Side-chain replacements in an antibody Fv modelled against a DUF4031 domain-containing protein

The target is a DUF4031 domain-containing protein, with the sequence: MTVYIDPPAWPGHGRMWSHLVSDASFDELHAFAARLGVPRRAFERDHYDIPEHRYADAVRAGAVEVGSREVVRLLRAAGLRRRKGRAQRRSS

The starting Fv, numbered sequentially along each of its heavy (HC) and light (LC) chains, is: VH: QVQLVQSGAEVKKPGASVKVSCKAFGYTFTDYYIHWVRQAPGQGLEWVGWIFPEAGYTNYAQKFQGRVTMTRDTSISTAYMELSRLRSDDTAVYYCARASADDYFTTALLYWGQGTMVTVSS VL: DIQMTQSPSSVSASVGDRVTIACRASQSIDEYLNWYQQRPGKAPQLLIYAATKLQSGVPSRFSGSGSGTDFTLTINSLQPEDFATYYCQQSFSYPYTFGGGTKLEIK

Co-folded model of the target and the binder:
């Protein structure tokens, strides 16, 4: 069980962003992000969006640095890949 | 309306401990970090740390590491800060605060409790 | 830790004056700088976040500027209710740190 982060190379909202992912479970990912002080609102389908000023904090907390192509491979290998349009519906 | 209501003033001897409470109203308590900030009389503001109520995770400023413990009771939407081995220079008003929801990475402390005066005197 | 240096430590001014308060970070903090107003006996109140963004309900005579290491709070046309202490705070990295404060007094 390992959490991974790619370089902060993704532009948005006037900032550069990284993706934080787990190779094991979303529960592991949520726990890791919470320990960093990253709110659940930053979670997007299968990853957290991490702004570049928090990148070093994530690495210090144990996130393994990888390339962006490796992020997708890791999500697929763990069965965690969620594409846009594949909604997580709340059961009623 | 978001509101944070703190416990009343405390007077303590050096070497004792104090536990300050912060009850949250008007929002989902487990969704937001609670920050603790103190202010010695006539001095500036000092960040003590935060707690994430859902999981109980904490982050303390190094200065307080080993003396501060932050906890919560989610059933009553209340956060706690306990400071042990009190010294006279721990005399301060202690605030709890919650960040704005609008730009969550700026961590601007929008909602503040009224403060709890803790006096440490021999 | 990131040191935040405010200047001046105090200023005397009259109603209607323009007042400028400076805040300098010991390293770049990008735009992750907040400004607070504190009246005597009260909790701090957020004025400005992300260096330049005015918090809802704050009068437009308040403005923030700067990025990186040098930041400024400006109060245009000072009002009686503006006599208070002002603090900057960085939220770039833990531990979050505050400036030493600037006390604004009526002349």
């Amino acid at each position: 069980m390992t959490v991974y982060i790619d370089p902060p190379a993704w532009p948005g909202h006037g900032r550069m962003w990284s993706h934080l992912v787990s190779d094991a479970s979303f529960d592991e990912l949520h726990a890791f992000a919470a320990r960093l002080g990253v709110p659940r609102r930053a979670f997007e389908r299968d990853h957290y969006d991490i702004p570049e000023h928090r990148y070093a904090d994530a690495v210090r907390a144990g996130a393994v640095e990888v390339g962006s192509r490796e992020v997708v491979r890791l999500l697929r290998a763990a069965g965690l890949r969620r594409r846009k349009g594949r909604a997580q519906r709340r059961s009623s | 309306q978001v509101q944070l209501v703190q416990s009343g003033a405390e007077v303590k001897k050096p070497g004792a401990s104090v536990k300050v409470s912060c009850k949250a109203f008007g929002y989902t308590f487990t969704d937001y970090y609670i920050h603790w900030v103190r202010q010695a009389p006539g001095q500036g503001l000092e960040w003590v740390g935060w707690i994430f109520p859902e999981a109980g995770y904490t982050n303390y400023a190094q200065k307080f590491q080993g003396r501060v413990t932050m906890t919560r009771d989610t059933s009553i939407s209340t956060a706690y800060m306990e400071l042990s081995r009190l010294r006279s220079d721990d005399t301060a008003v202690y605030y709890c605060a919650r960040a704005s929801a609008d730009d969550y990475f700026t961590t601007a402390l929008l909602y503040w409790g009224q403060g709890t005066m803790v006096t440490v005197s021999s | 830790d990131i040191q935040m240096t405010q200047s001046p430590s105090s200023v005397s001014a009259s109603v209607g004056d323009r007042v400028t308060i400076a805040c300098r970070a010991s390293q770049s903090i990008d735009e992750y700088l907040n400004w607070y107003q504190q009246r005597p006996g009260k909790a701090p109140q957020l004025l400005i976040y992300a260096a330049t963004k005015l918090q809802s309900g704050v009068p437009s005579r308040f403005s923030g500027s700067g990025s990186g290491t040098d930041f400024t709070l400006t109060i245009n046309s000072l009002q009686p209710e503006d006599f208070a202490t002002y603090y900057c705070q960085q939220s770039f990295s833990y531990p979050y740190t505050f400036g030493g404060g600037t006390k604004l007094e009526i002349k």

All structures and binding effects described here are computed and would need confirmation by experiment.

It seems from the prediction that the LC Y32S variant binds far less strongly than the reference, the best design so far and at this point the starting Fv. In CDR-L1, LC Tyr32 both hydrogen bonds with and lies against target Arg15 and His53. Serine keeps a hydroxyl but probably cannot reach these partners, and the variant has no reliable binding pose.

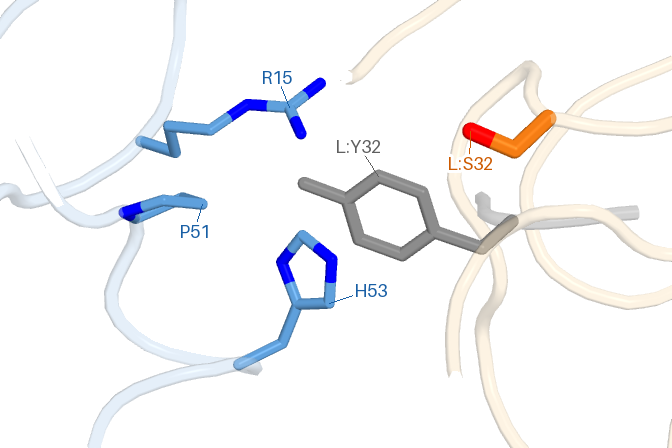
LC Y32S near target Arg15, Pro51 and His53, with the old side chain in gray, the new one in orange and target residues in blue. Throughout, dashed lines are the polar contacts of just the one model drawn; some don't hold up in repeat predictions, and the text doesn't count them.

For HC Y57H, the predicted outcome is a large loss of affinity. HC Tyr57, in CDR-H2, rests on helical target residues Ala31, Ala34 and Arg35. The smaller, more polar histidine ring may cover this surface poorly, although its placement is uncertain.

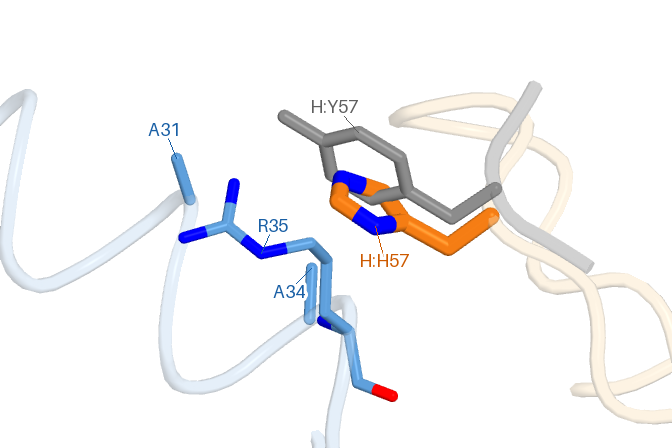
HC Y57H, overlaid on the reference pose, with target Ala31, Ala34 and Arg35.

The computed affinity of the LC Y32D variant, set against the reference, comes out behind. Aspartate could in principle pair with target Arg15, but no dependable structure emerges to support this. As with serine, a short polar group appears unable to replace a ring that spans target Arg15 and His53.

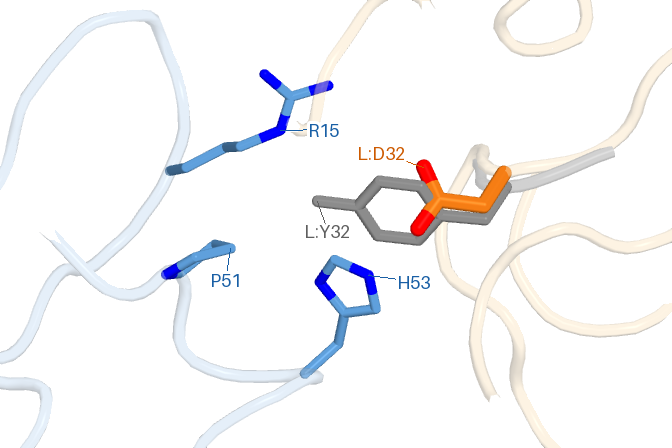
LC Y32D, overlaid on the reference pose, with target Arg15, Pro51 and His53.

According to the model, LC Y94M likely diminishes binding greatly. LC Tyr94, in CDR-L3, only grazes target Leu36, Gly37 and Arg54, yet with flexible methionine in its place the Fv cannot be positioned with confidence. Such light contacts do not explain the size of the loss.

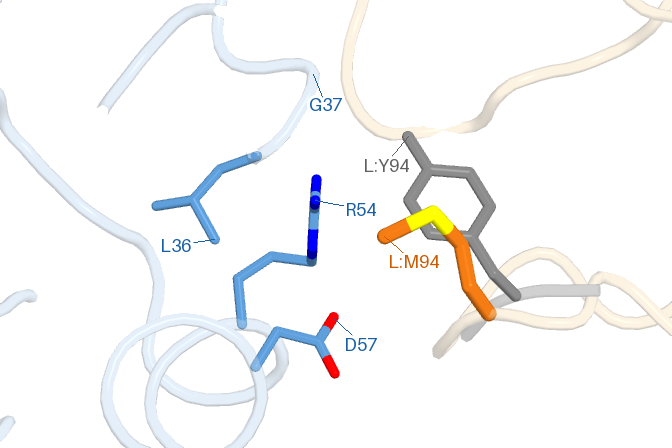
LC Y94M with target Leu36, Gly37, Arg54 and Asp57.

Variant HC Y33L, modelled against the target, shows a large loss in affinity. HC Tyr33, in CDR-H1, hydrogen bonds to the backbone of target Ala34 and Val38 and lies over Gly37, where a helix gives way to a loop. The variant's pose is unresolved, but a leucine side chain cannot form these hydrogen bonds, which plausibly contributes.

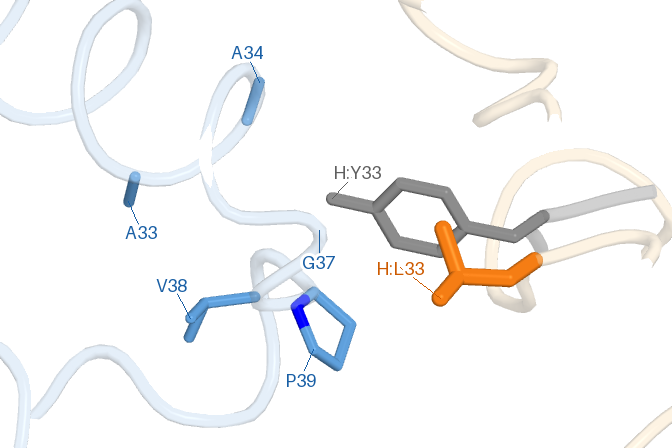
HC Y33L with target Ala34, Gly37 and Val38.

The HC F105N variant seems, in the model, to bind far less strongly than the reference. HC Phe105, in CDR-H3, sits among target Trp17, Val38, Ala42 and Pro51. Small, polar asparagine is probably a poor match for this nonpolar patch, and no trustworthy arrangement of the complex is found.

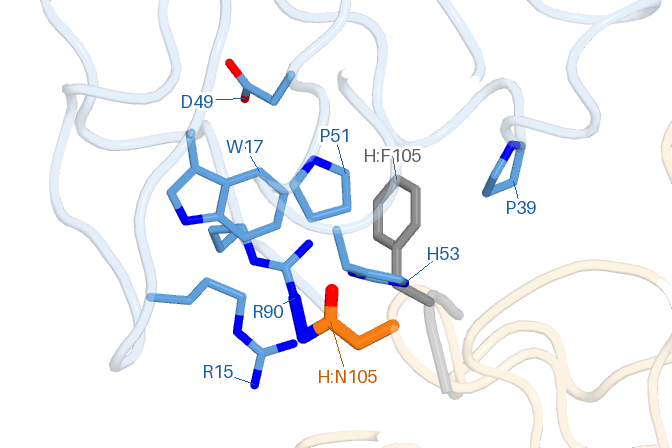
HC F105N with target Arg15, Trp17, Pro39, Pro51 and neighbouring residues.

For HC Y57E, the prediction is a steep drop in affinity. Glutamate might be expected to attract target Arg35, but it removes the ring covering that residue, Ala31 and Ala34, and would bring a charge close to two methyl groups. Without a settled pose, this explanation remains an inference.

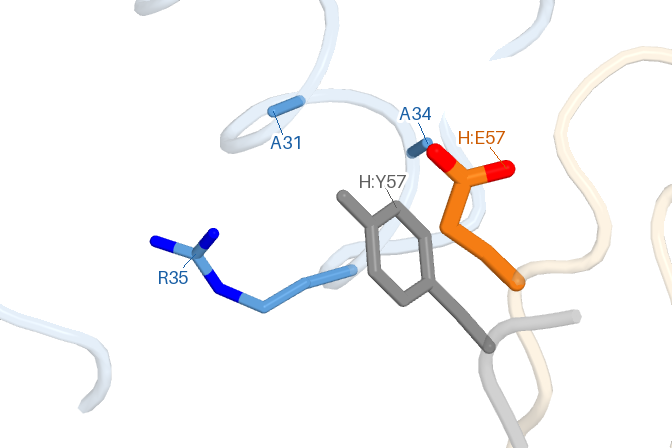
HC Y57E with target Ala31, Ala34 and Arg35.

Set against the reference, the predicted affinity of HC Y57I comes out far behind. Isoleucine is nonpolar and should be compatible with target Ala31 and Ala34, yet its contacts cannot be assigned reliably. Hydrophobicity alone appears insufficient, perhaps because a branched side chain lacks the reach and flat face of tyrosine.

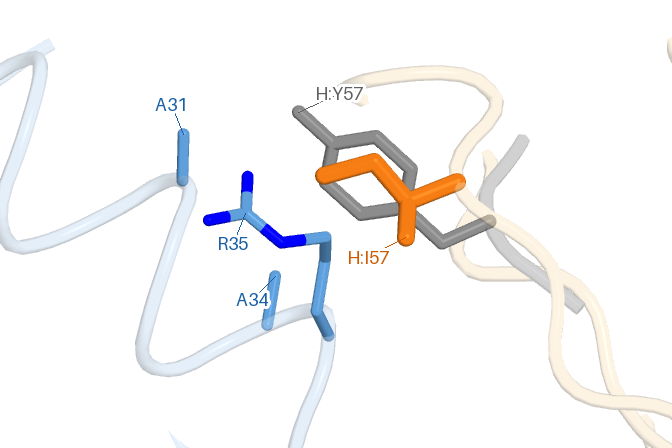
HC Y57I with target Ala31, Ala34 and Arg35.

The model indicates that HC Y33N likely weakens binding severely, and it leaves the binding geometry in doubt. Unlike leucine, asparagine can form hydrogen bonds. It is probably too short, however, to reach the backbone of target Ala34 and Val38, and it has no ring to lay over Gly37.

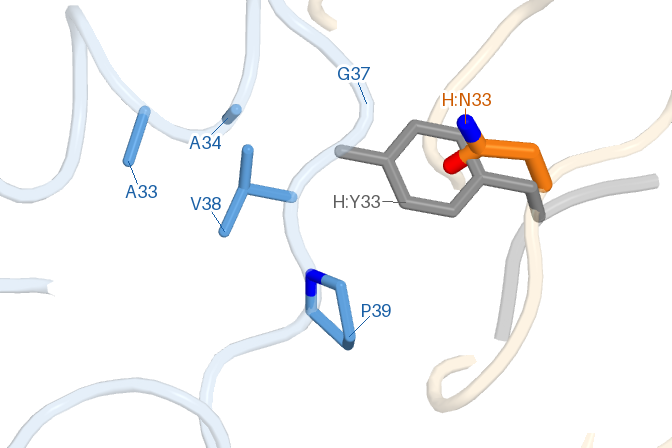
HC Y33N with target Ala34, Gly37 and Val38.

Variant HC Y57L, assessed against the target, gives a large loss in computed affinity and no well-defined complex. Leucine branches farther from the backbone than isoleucine, but it too fails to stand in for tyrosine on target Ala31, Ala34 and Arg35. Together with histidine and glutamate, these replacements suggest that the helix prefers a large aromatic partner, possibly with its hydroxyl.

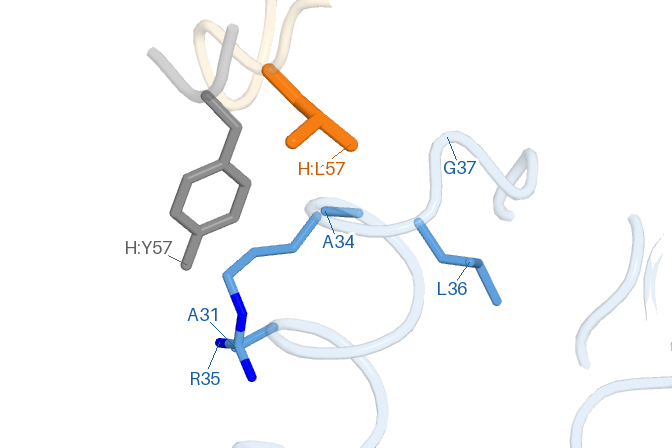
HC Y57L with target Ala31, Ala34, Arg35, Leu36 and Gly37.

It appears from the calculation that HC Y33A binds much more weakly than the reference. Alanine removes both the ring over target Gly37 and the hydroxyl available to the adjacent backbone, and the resulting pose is uncertain. The losses with leucine, asparagine and alanine all fit a need for a hydrogen-bonding group at the end of a long, rigid side chain.

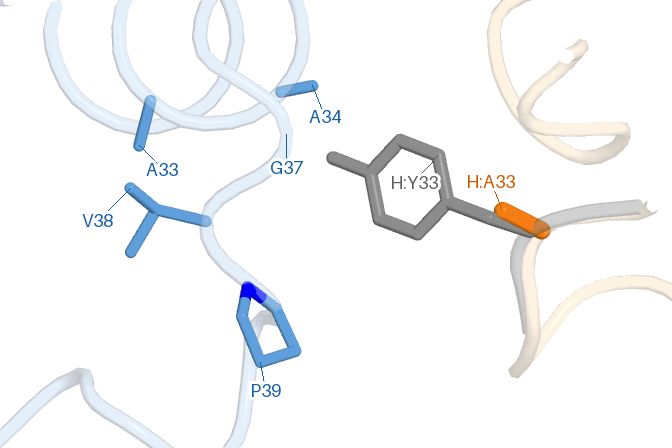
HC Y33A, overlaid on the reference pose, with target Ala34, Gly37 and Val38.

For LC Y94F, the predicted result is a large loss of affinity, with no secure placement on the target. Phenylalanine lacks only the hydroxyl, and methionine lacks it too, so this group may matter, perhaps by supporting the shape of the binding loops. The marginal contacts of LC Tyr94 with target Leu36, Gly37 and Arg54 offer no clear explanation.

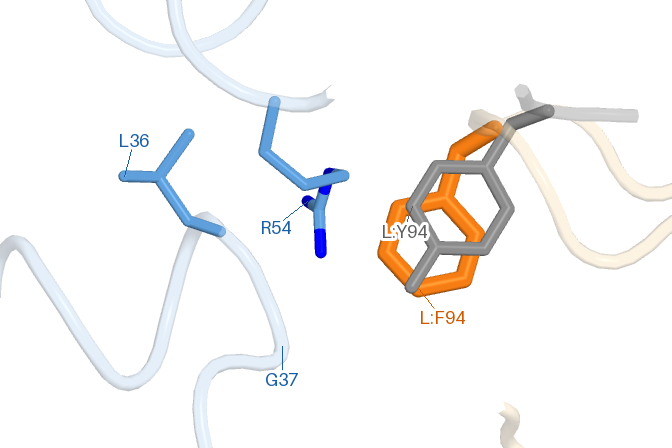
LC Y94F with target Leu36, Gly37 and Arg54.

The modelled affinity of HC A101Q comes out about even with the reference. HC Ala101, in CDR-H3, just brushes target Arg41, whereas glutamine at this position makes a backbone hydrogen bond to it. Elsewhere, LC Tyr32 loses its packing against target Arg15, so the two changes may offset each other. The starting Fv remains the reference.

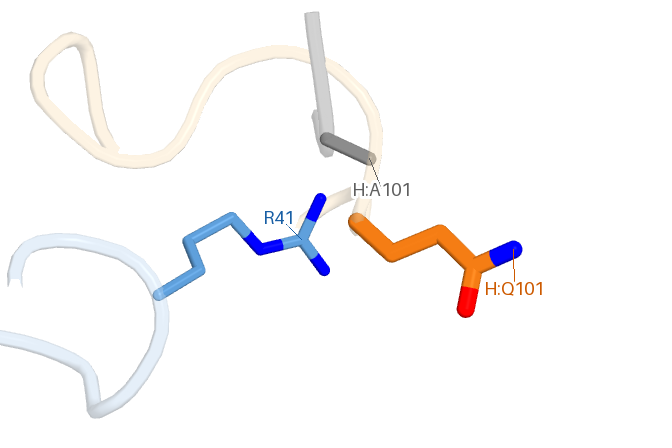
HC A101Q with target Arg41.

By the model's account, LC E31D likely enhances binding. LC Glu31, in CDR-L1, forms a salt bridge with Arg15 on a target strand, and aspartate preserves it. The contacts alone do not explain the gain, though a side chain shorter by one methylene may give up less freedom in forming the same ion pair. This variant becomes the reference.

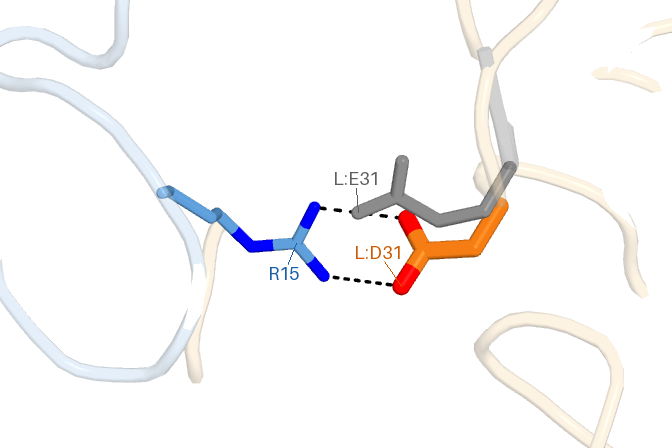
LC E31D with target Arg15.

Variant HC F105W, evaluated against the target, shows a predicted gain in affinity. In the current reference, HC Phe105 contacts target Trp17, Val38, Pro39, Ala42 and Pro51. Tryptophan keeps Trp17 and exchanges the others for target His13 and Arg15, while HC Tyr33 gains packing against target Val38. The broad indole may suit these aromatic and cationic neighbours, which commonly associate with ring faces. Given the loss with asparagine, a large aromatic surface seems to be favored here. The replacement joins LC E31D in the reference.

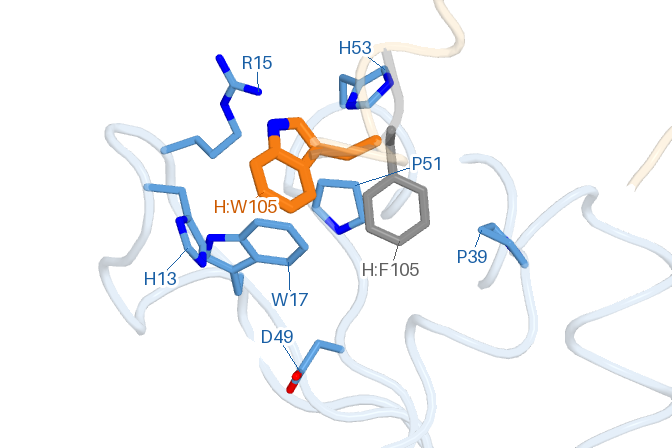
HC F105W with target His13, Arg15, Trp17, Pro39, Pro51 and neighbouring residues.

The HC F52W variant seems, as modelled, to bind less strongly than the reference. HC Phe52, in CDR-H2, leans on target Ala34, and tryptophan does the same without gaining a partner. The contacts leave the loss unexplained, although the extra bulk may be awkward to accommodate beside the helix. Phenylalanine is retained.

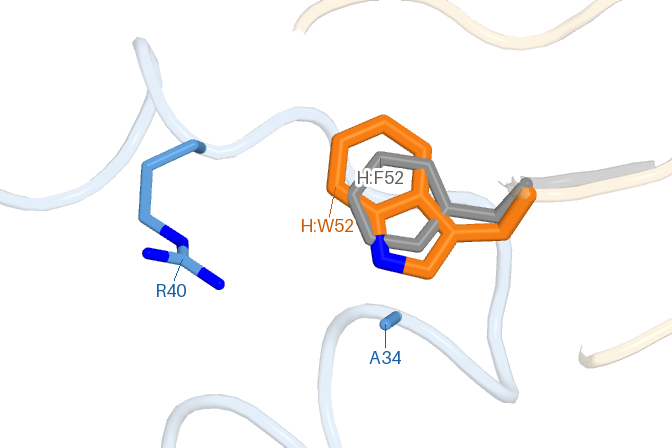
HC F52W with target Ala34 and Arg40.

For HC A101P, the predicted outcome is a gain of affinity. In the current reference, HC Ala101 both touches target Arg41 and makes a backbone hydrogen bond to it. Proline keeps the hydrogen bond but not the packing, and HC Tyr33 loses its packing against target Val38. Added contact therefore does not account for the gain. Proline may instead hold CDR-H3 in a shape suited to binding, a restraint that neither alanine nor glutamine provides. The replacement is carried forward.

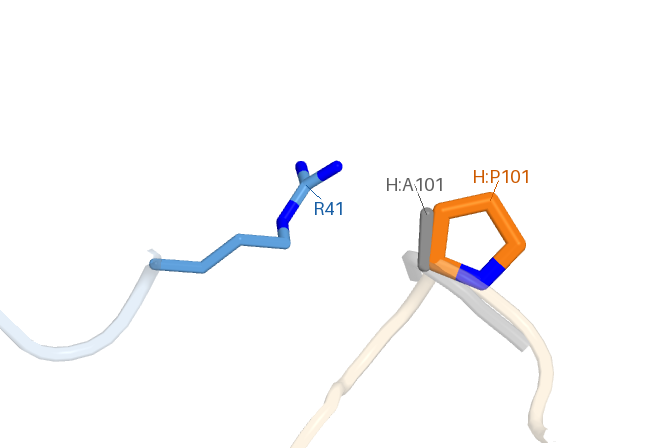
HC A101P with target Arg41.

The best design of the series combines LC E31D, HC F105W and HC A101P, and is predicted to bind far more strongly than the starting Fv, with a confidently modelled interface. Its sequence is: VH: QVQLVQSGAEVKKPGASVKVSCKAFGYTFTDYYIHWVRQAPGQGLEWVGWIFPEAGYTNYAQKFQGRVTMTRDTSISTAYMELSRLRSDDTAVYYCARASPDDYWTTALLYWGQGTMVTVSS VL: DIQMTQSPSSVSASVGDRVTIACRASQSIDDYLNWYQQRPGKAPQLLIYAATKLQSGVPSRFSGSGSGTDFTLTINSLQPEDFATYYCQQSFSYPYTFGGGTKLEIK

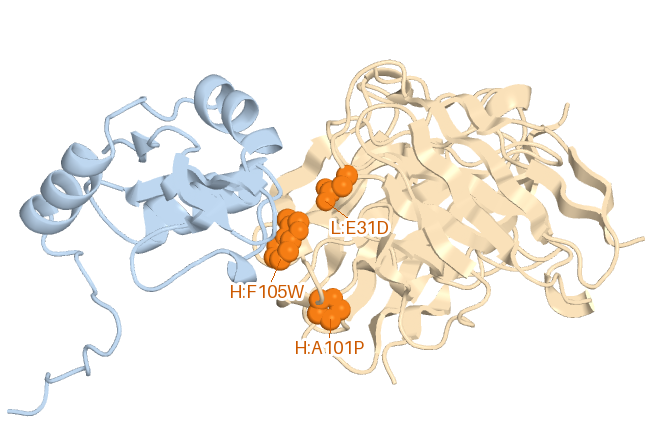
The whole final complex, with the target in pale blue, the Fv in pale orange and the side chains that differ from the start as orange spheres.

Overall, the predictions favor aromatic side chains along the target helix and loop from Ala31 to Pro39. Tyrosine is preferred at HC 33, where it hydrogen bonds to the backbone of target Ala34 and Val38, and at HC 57, where it covers the helix and, in the final design, hydrogen bonds to target Arg35. Phenylalanine is preferred at HC 52. HC Trp50 lies against target Arg35 to Gly37, HC Tyr104 against target Pro39, Arg41 and Ala42, and LC Phe92 against target His53, though no variant tests these three positions.

Around target Arg15, the predictions favor a short acidic side chain at LC 31, tyrosine at LC 32 and tryptophan at HC 105, which also reaches target His13 and Trp17. Beside target Arg41, they favor proline at HC 101. They disfavor smaller polar or aliphatic replacements for the aromatic residues tested, enlargement of HC Phe52 to tryptophan, and even a conservative replacement of LC Tyr94, despite its slight contact with the target.